# Mutating a minibinder against bacterial pantothenate synthetase

Target, pantothenate synthetase: MKMLMMVECPNEPFNALVRAGKVGEVIGRILESIKPEAAYFTEQDGQRGGIFLIDVQDSSQIPSFAEPFFLNFDATCKFRLVMSPQDLQRAGLEALGNTWG

Starting minibinder: SMLRLEIDFAGMTAEEIRGSFSRQMRRVGEAVAEIAPDEQVLIVIRAEATDEKQANQLLIFASLAKWVYPGRVRVRVDPDSPVPEALRREIAS

A model of the two together, with the target as the first chain:
Amino acid sequence: MKMLMMVECPNEPFNALVRAGKVGEVIGRILESIKPEAAYFTEQDGQRGGIFLIDVQDSSQIPSFAEPFFLNFDATCKFRLVMSPQDLQRAGLEALGNTWG
Amino acid sequence: SMLRLEIDFAGMTAEEIRGSFSRQMRRVGEAVAEIAPDEQVLIVIRAEATDEKQANQLLIFASLAKWVYPGRVRVRVDPDSPVPEALRREIAS
């Protein structure tokens, strides 16, 4: 199951990790653990963040994706389930259109 | 002036490249800490990027280093590394 994990990091402790020279190592450890299919680094409204395409096989995995950011960055994490084109092809859109259209 | 830091990903799969990120980023942070605030670290990557997954991991690494140390880090691929020219330019940009 593909999800987008959208992360926003407050400037502290992010800046503290930058000043200590540890921010890259911490983010590197997180990427090694969560193994995103795609990773995008963001800055919005003065806060750093990231958007990660992840494969979630079971809902029990959600903490393993979010806690590294919570504990290291006091971050907020938002998850959005996404559909591949193949997922859409399997959704039965014609039958759904016949029932509700 | 510029402190040179060599990072060797040659012979690594995409998974092995990603698995080394923390170790290699620690080396980047240590190098940044050793230089004056107006100085930069030049990261020179050795790599063999034969598939898209390897190339993607190299781009993630280079982008992360520049992003977390803006103005402190520059990244280039070693001239002898067999990587596509488009990837070499993208990493150096």

All structures and binding effects described here were computed and would need confirming by experiment.

## Arginine 26 to tyrosine

Tyrosine replaced Arg26 in the binder's first helix, which had rested against target Glu25 and formed a salt bridge with it. The candidate was inferior by the score. Tyr26 still touched the glutamate, but binder Ser22 lost contact with target Gly28. The likely cost was the salt bridge, which a neutral ring cannot form.

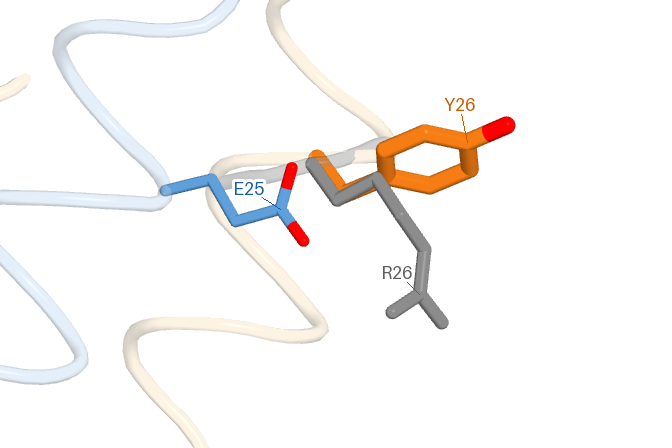
Arginine 26 to tyrosine beside target Glu25, with the old side chain gray, the new one orange and target residues blue. Throughout, dashed lines are the polar contacts of just the one model drawn; the text goes by what most predictions agree on, which may be fewer bonds.

## Glutamate 15 to tryptophan, glycine 29 to tyrosine, tryptophan 67 to lysine

In the binder's first helix, Glu15 and Gly29 had only grazed target Lys35 and Gly21, respectively. Trp67, in its second helix, had lain against target Phe14, Phe41, Arg48 and Gly49. By the score, this combination was far inferior, and no reliable binding arrangement emerged. Lysine plausibly suited that aromatic, arginine-flanked patch poorly, although either new bulky residue could have contributed.

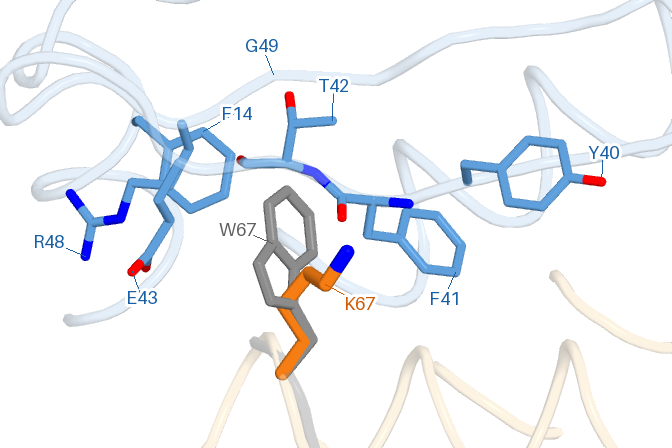
Tryptophan 67 to lysine, overlaid on the earlier pose near target Phe14, Phe41 and Arg48.

## Phenylalanine 21 to threonine

Binder Phe21, in the first helix, had covered target Gly28 and Leu31, with a backbone hydrogen bond to Glu32. Threonine proved inferior by the score. It scarcely reached Gly28 and Glu32, suggesting that a larger side chain was needed to cover this face of the target helix.

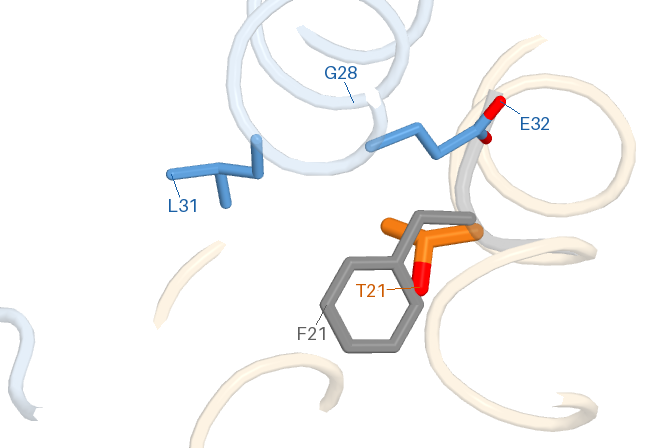
Phenylalanine 21 to threonine, with target Gly28, Leu31 and Glu32.

## Serine 22 to histidine, tyrosine 69 to glycine

Binder Ser22 had touched target Gly28 and Arg29 and hydrogen-bonded with Glu25 and Glu32, while the binder's loop residue Tyr69 bonded to the backbone of target Gly21. The pair was inferior by the score. His22 added a hydrogen bond to Glu32, but Gly69 made no stable contact, a loss that may have outweighed the gain.

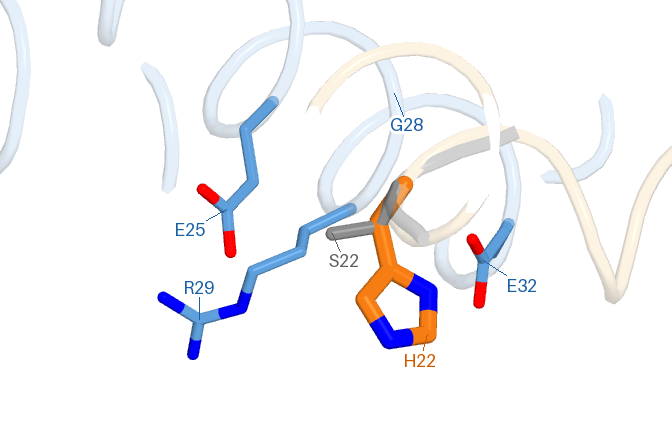
Serine 22 to histidine, with target Glu25, Gly28, Arg29 and Glu32.

## Serine 22 to valine, methionine 25 to threonine, tyrosine 69 to glutamine

This candidate changed the same two hydrogen-bonding binder residues along with Met25, which had leaned on target Gly24. It was far inferior by the score and could not be placed confidently on the target. Valine and threonine branch close to the backbone and may have strained the first helix, though no mutation was isolated.

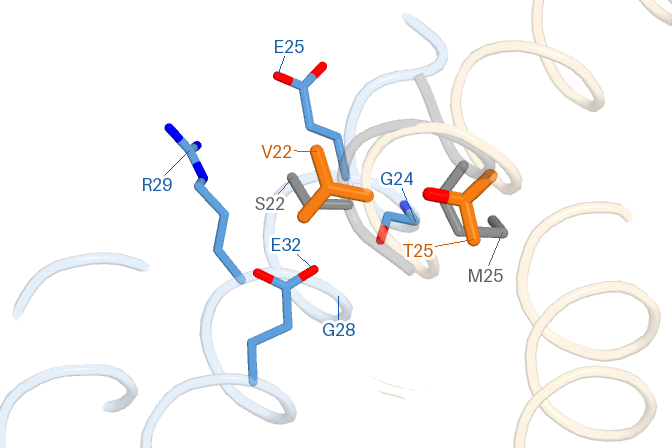
Serine 22 to valine and methionine 25 to threonine, near target Gly24, Glu25 and Gly28.

## Glutamate 15 to proline, arginine 26 to lysine, isoleucine 60 to leucine

Alongside the binder's peripheral Glu15 and salt-bridging Arg26, the mutations altered Ile60, which had reached from the second helix to Ala39 on a target strand. The result was inferior by the score. Pro15 made no stable contact, Lys26 formed no salt bridge, and Leu60 shifted to target Leu31 and Phe41. Binder Ser63 also lost Phe41, so both helices may have suffered.

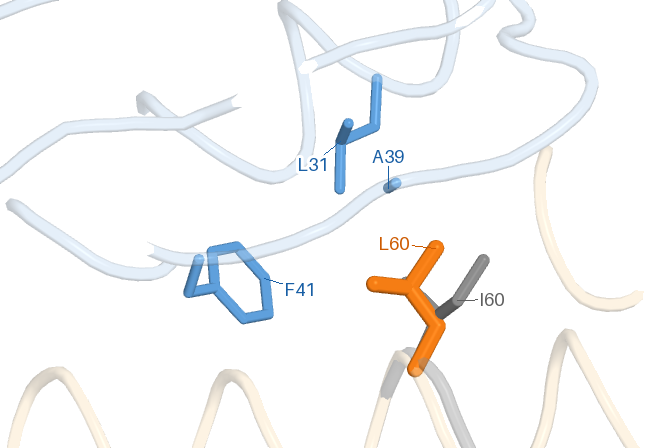
Isoleucine 60 to leucine, with target Leu31, Ala39 and Phe41.

## Glutamate 15 to aspartate, serine 22 to glycine

Two binder residues were shortened: Glu15, at the fringe near target Lys35, and Ser22, facing target Glu25, Gly28, Arg29 and Glu32. Superior by the score, this candidate became the current lead. Asp15 had no lasting contact, and Gly22 kept only the backbone hydrogen bond to Glu32. The contacts did not explain the improvement.

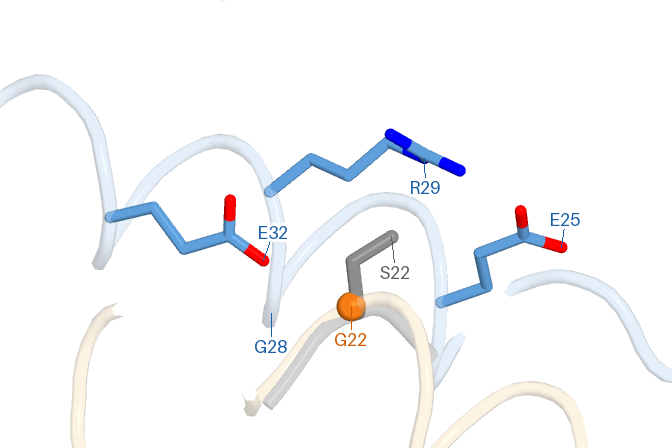
Serine 22 to glycine, with target Glu25, Gly28, Arg29 and Glu32.

## Arginine 18 to valine

Arg18 of the binder's first helix had stretched across target Leu31, Glu32 and Lys35. Valine was superior by the score and was carried forward. It retained Leu31 and Lys35, while binder Gln57 gained a hydrogen bond to the backbone of target Pro36 and binder Ile60 reached target Ala38. A compact, uncharged residue beside the lysine may have let the second helix settle closer.

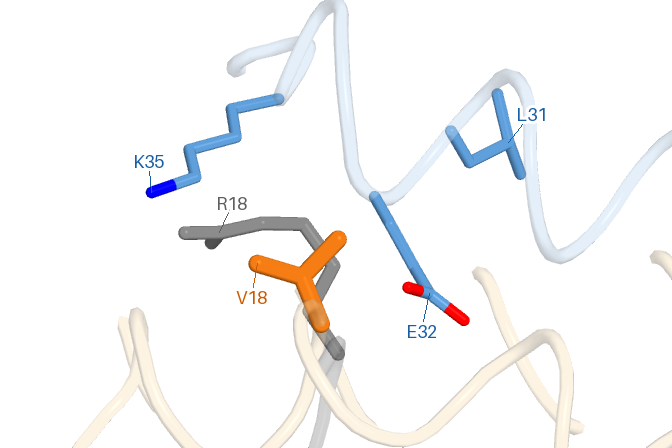
Arginine 18 to valine, with target Leu31, Glu32 and Lys35.

## Valine 18 to alanine, isoleucine 60 to leucine, tryptophan 67 to alanine

Binder Val18 had touched target Leu31 and Lys35, Ile60 the target's Ala38 and Ala39, and Trp67 its Phe14, Phe41 and Arg48. The candidate was far inferior by the score, with no dependable placement. The two alanines probably removed too much nonpolar surface, and the leucine may have added to the damage.

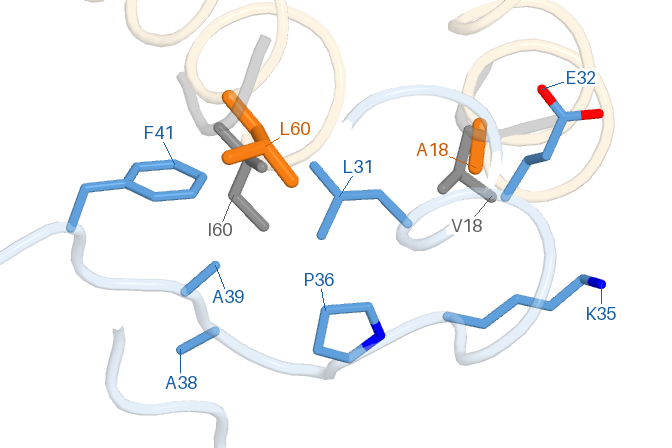
Isoleucine 60 to leucine and valine 18 to alanine, near target Leu31, Lys35 and Ala39.

## Methionine 25 to isoleucine, isoleucine 60 to threonine

Binder Met25 had covered target Gly24, and Ile60 the target's Ala38 and Ala39. By the score, their replacements were far inferior to the current lead. Ile25 kept its partner, whereas Thr60 exchanged Ala38 for target Phe41. A hydroxyl in this nonpolar site, or branching at position 25, may have cost more than new contacts elsewhere returned.

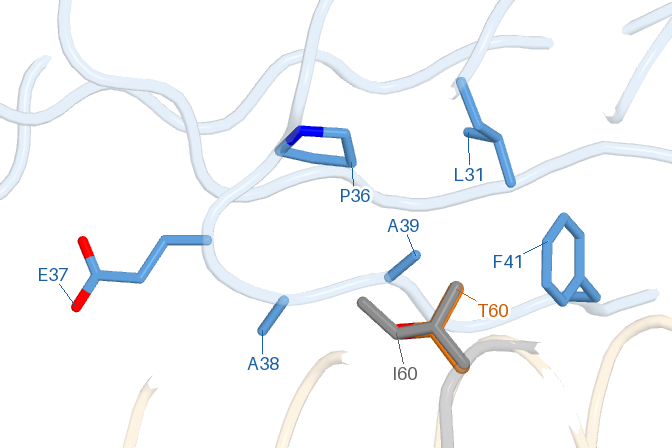
Isoleucine 60 to threonine, near target Ala38, Ala39 and Phe41.

## Valine 68 to glutamate

At the end of the binder's second helix, Val68 had rested on target Val23. Glutamate was inferior by the score, even though it kept that contact and hydrogen-bonded to the backbone of target Val23 and Gly24. Those bonds perhaps failed to repay the cost of stripping water from a charged group.

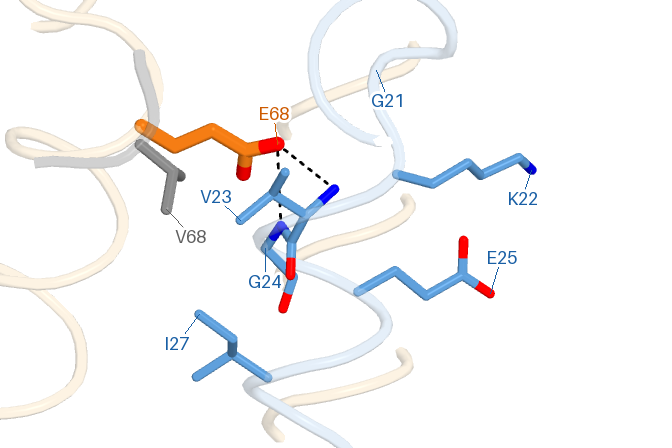
Valine 68 to glutamate, near target Val23 and Gly24.

## Threonine 13 to serine, glycine 29 to alanine, tryptophan 67 to phenylalanine

The binder's loop residue Thr13 had no stable partner, Gly29 grazed target Gly21, and Trp67 met target Phe14, Phe41 and Arg48. This candidate was superior by the score, and all three mutations entered the current lead. Their contacts were unchanged, but binder Asn56 gained a hydrogen bond to the backbone of target Glu37. The smaller ring may have fitted better, or alanine may have steadied the first helix.

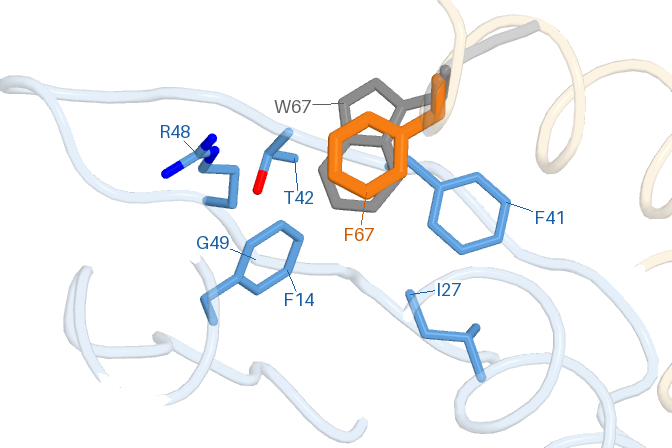
Tryptophan 67 to phenylalanine, near target Phe14, Phe41 and Arg48.

## Aspartate 15 to glutamate, valine 18 to leucine, glutamine 24 to methionine

In the binder's first helix, Asp15 had brushed target Lys35, Val18 had touched target Leu31 and Lys35, and Gln24 had lacked a partner. The mutations were together inferior by the score. Glu15 and Met24 made no stable contacts, and Leu18 added target Glu32, but the second helix lost target Pro36, Ala38 and Phe14 while gaining Thr42. Like the original arginine, leucine may have been too long for close seating.

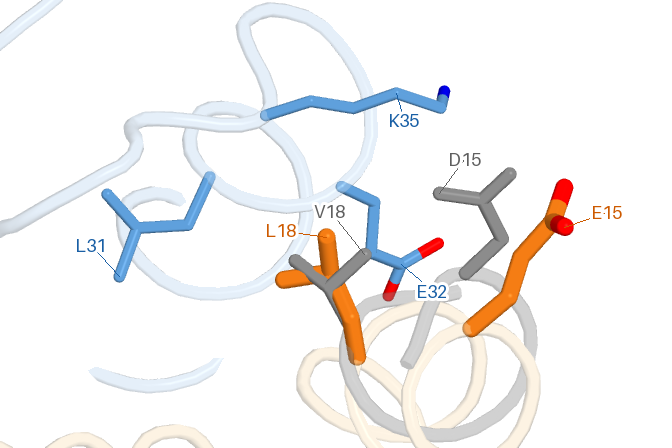
Valine 18 to leucine and aspartate 15 to glutamate, with target Leu31, Glu32 and Lys35.

## Serine 63 to tyrosine, valine 68 to histidine

Binder Ser63 had sat against target Phe41, and Val68 against target Val23 and Gly24. Far inferior by the score, the candidate yielded no trustworthy complex. One or both rings probably crowded spaces that had accommodated small side chains.

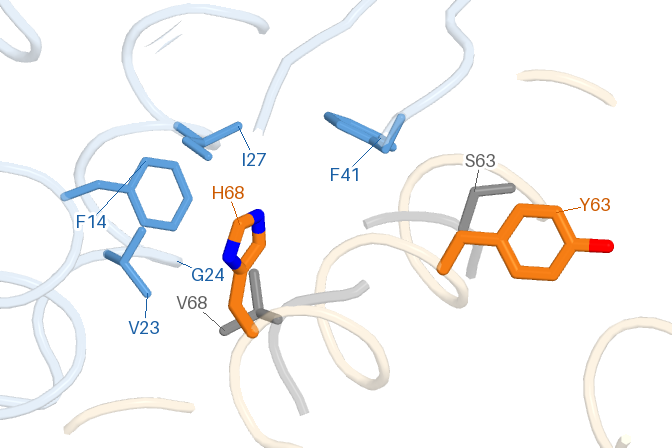
Valine 68 to histidine and serine 63 to tyrosine, near target Val23, Gly24 and Phe41.

## Phenylalanine 21 to tyrosine, leucine 64 to histidine

Binder Phe21 had covered target Gly28 and Leu31, while Leu64, in the second helix, met target Ile27 and Phe41. The pair was far inferior by the score. Both replacements kept those partners, and His64 added target Leu31 and a hydrogen bond to the backbone of target Gly24. Burying polar groups in this hydrophobic center was the likely penalty.

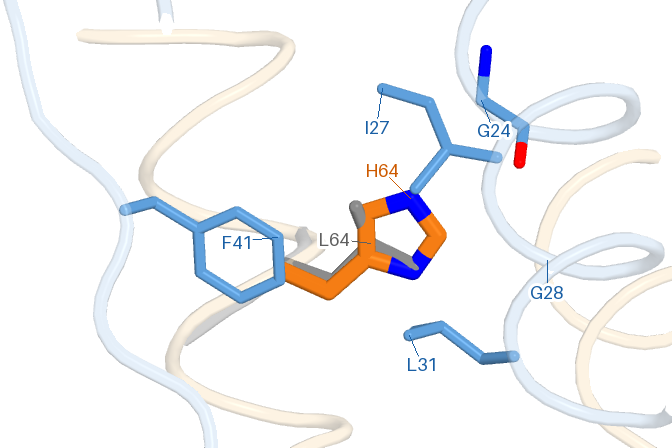
Leucine 64 to histidine, near target Gly24, Ile27, Leu31 and Phe41.

## Isoleucine 60 to leucine

Binder Ile60, lying on target Ala38 and Ala39, was now changed alone. Leucine was far inferior by the score. It left Ala38 for target Leu31 and Phe41, and the hydrogen bonds from binder Gly22, Asn56 and Gln57 to the target disappeared. Merely moving a side-chain branch apparently disturbed the seating of both helices.

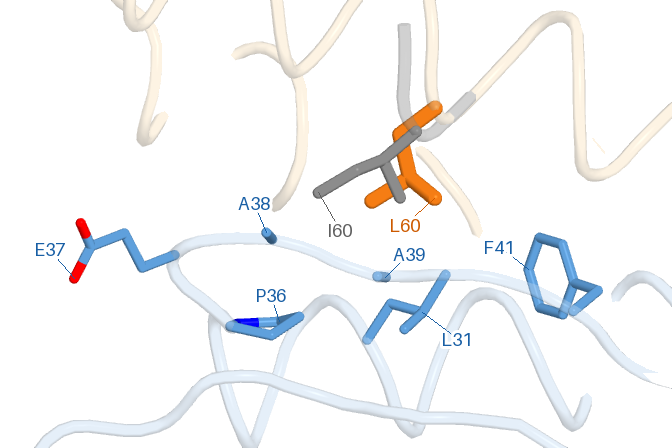
Isoleucine 60 to leucine, near target Leu31, Ala38, Ala39 and Phe41.

## Serine 20 to glutamine

Ser20, in the binder's first helix, had only skimmed target Glu32. Glutamine was about equal by the score and was not retained. Its contact was just as slight, suggesting that this position contributed little to the interface.

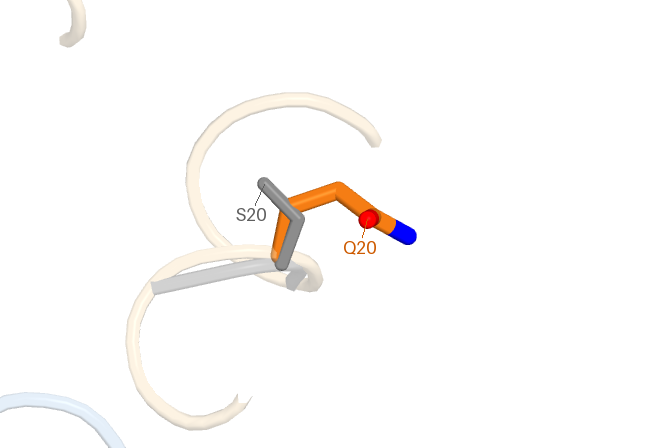
Serine 20 to glutamine, with no target residue close enough to draw.

## Glycine 22 to serine

Binder Gly22, whose backbone had bonded to target Glu32, reverted to serine. The candidate was comparable by the score, and the current lead stood. Ser22 regained target Gly28 and Arg29 and its hydrogen bond to the Glu25 backbone. These extra contacts brought no evident benefit, and the tie cautioned against crediting glycine alone for the earlier gain.

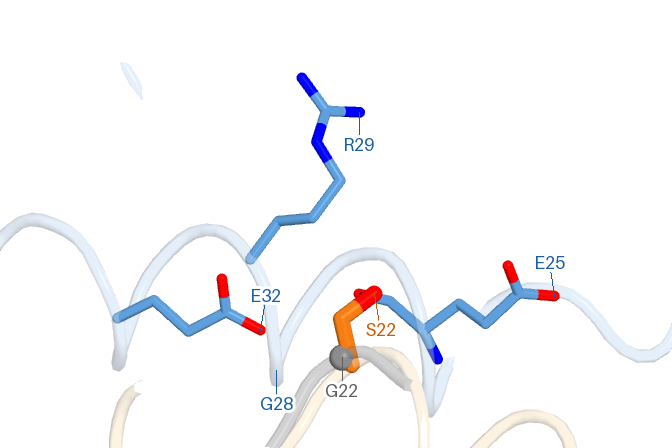
Glycine 22 to serine, with target Glu25, Gly28, Arg29 and Glu32.

## The final design and what the predictions favored

The best design carried threonine 13 to serine, glutamate 15 to aspartate, arginine 18 to valine, serine 22 to glycine, glycine 29 to alanine and tryptophan 67 to phenylalanine. It was far superior to the start by the score, and its interface was predicted with confidence.

Final sequence: SMLRLEIDFAGMSADEIVGSFGRQMRRVAEAVAEIAPDEQVLIVIRAEATDEKQANQLLIFASLAKFVYPGRVRVRVDPDSPVPEALRREIAS

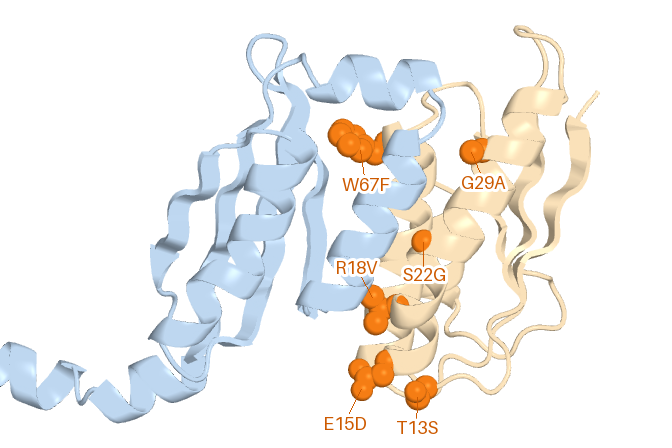
The final complex, with the target pale blue, the binder pale orange and side chains that differ from the start as orange spheres.

On the binder's first helix, the predictions favored a compact valine at 18 against target Leu31 and Lys35, phenylalanine at 21 over target Gly28 and Leu31, and arginine at 26 paired with target Glu25. Either glycine or serine served at 22, and Met25 remained over target Gly24.

On the second helix, they favored isoleucine at 60 on target Ala38 and Ala39, with binder Asn56 and Gln57 bonding to the nearby target backbone, and nonpolar valine at 68 on target Val23 and Gly24. Combined mutations suggested, less directly, a small residue at 63, leucine at 64 and an aromatic ring at 67, all around target Phe41.

The predictions disfavored leucine at 60, loss of the salt bridge, removal of the aromatic anchors, and candidates that put polar groups or extra bulk into the nonpolar contacts, even when these added hydrogen bonds.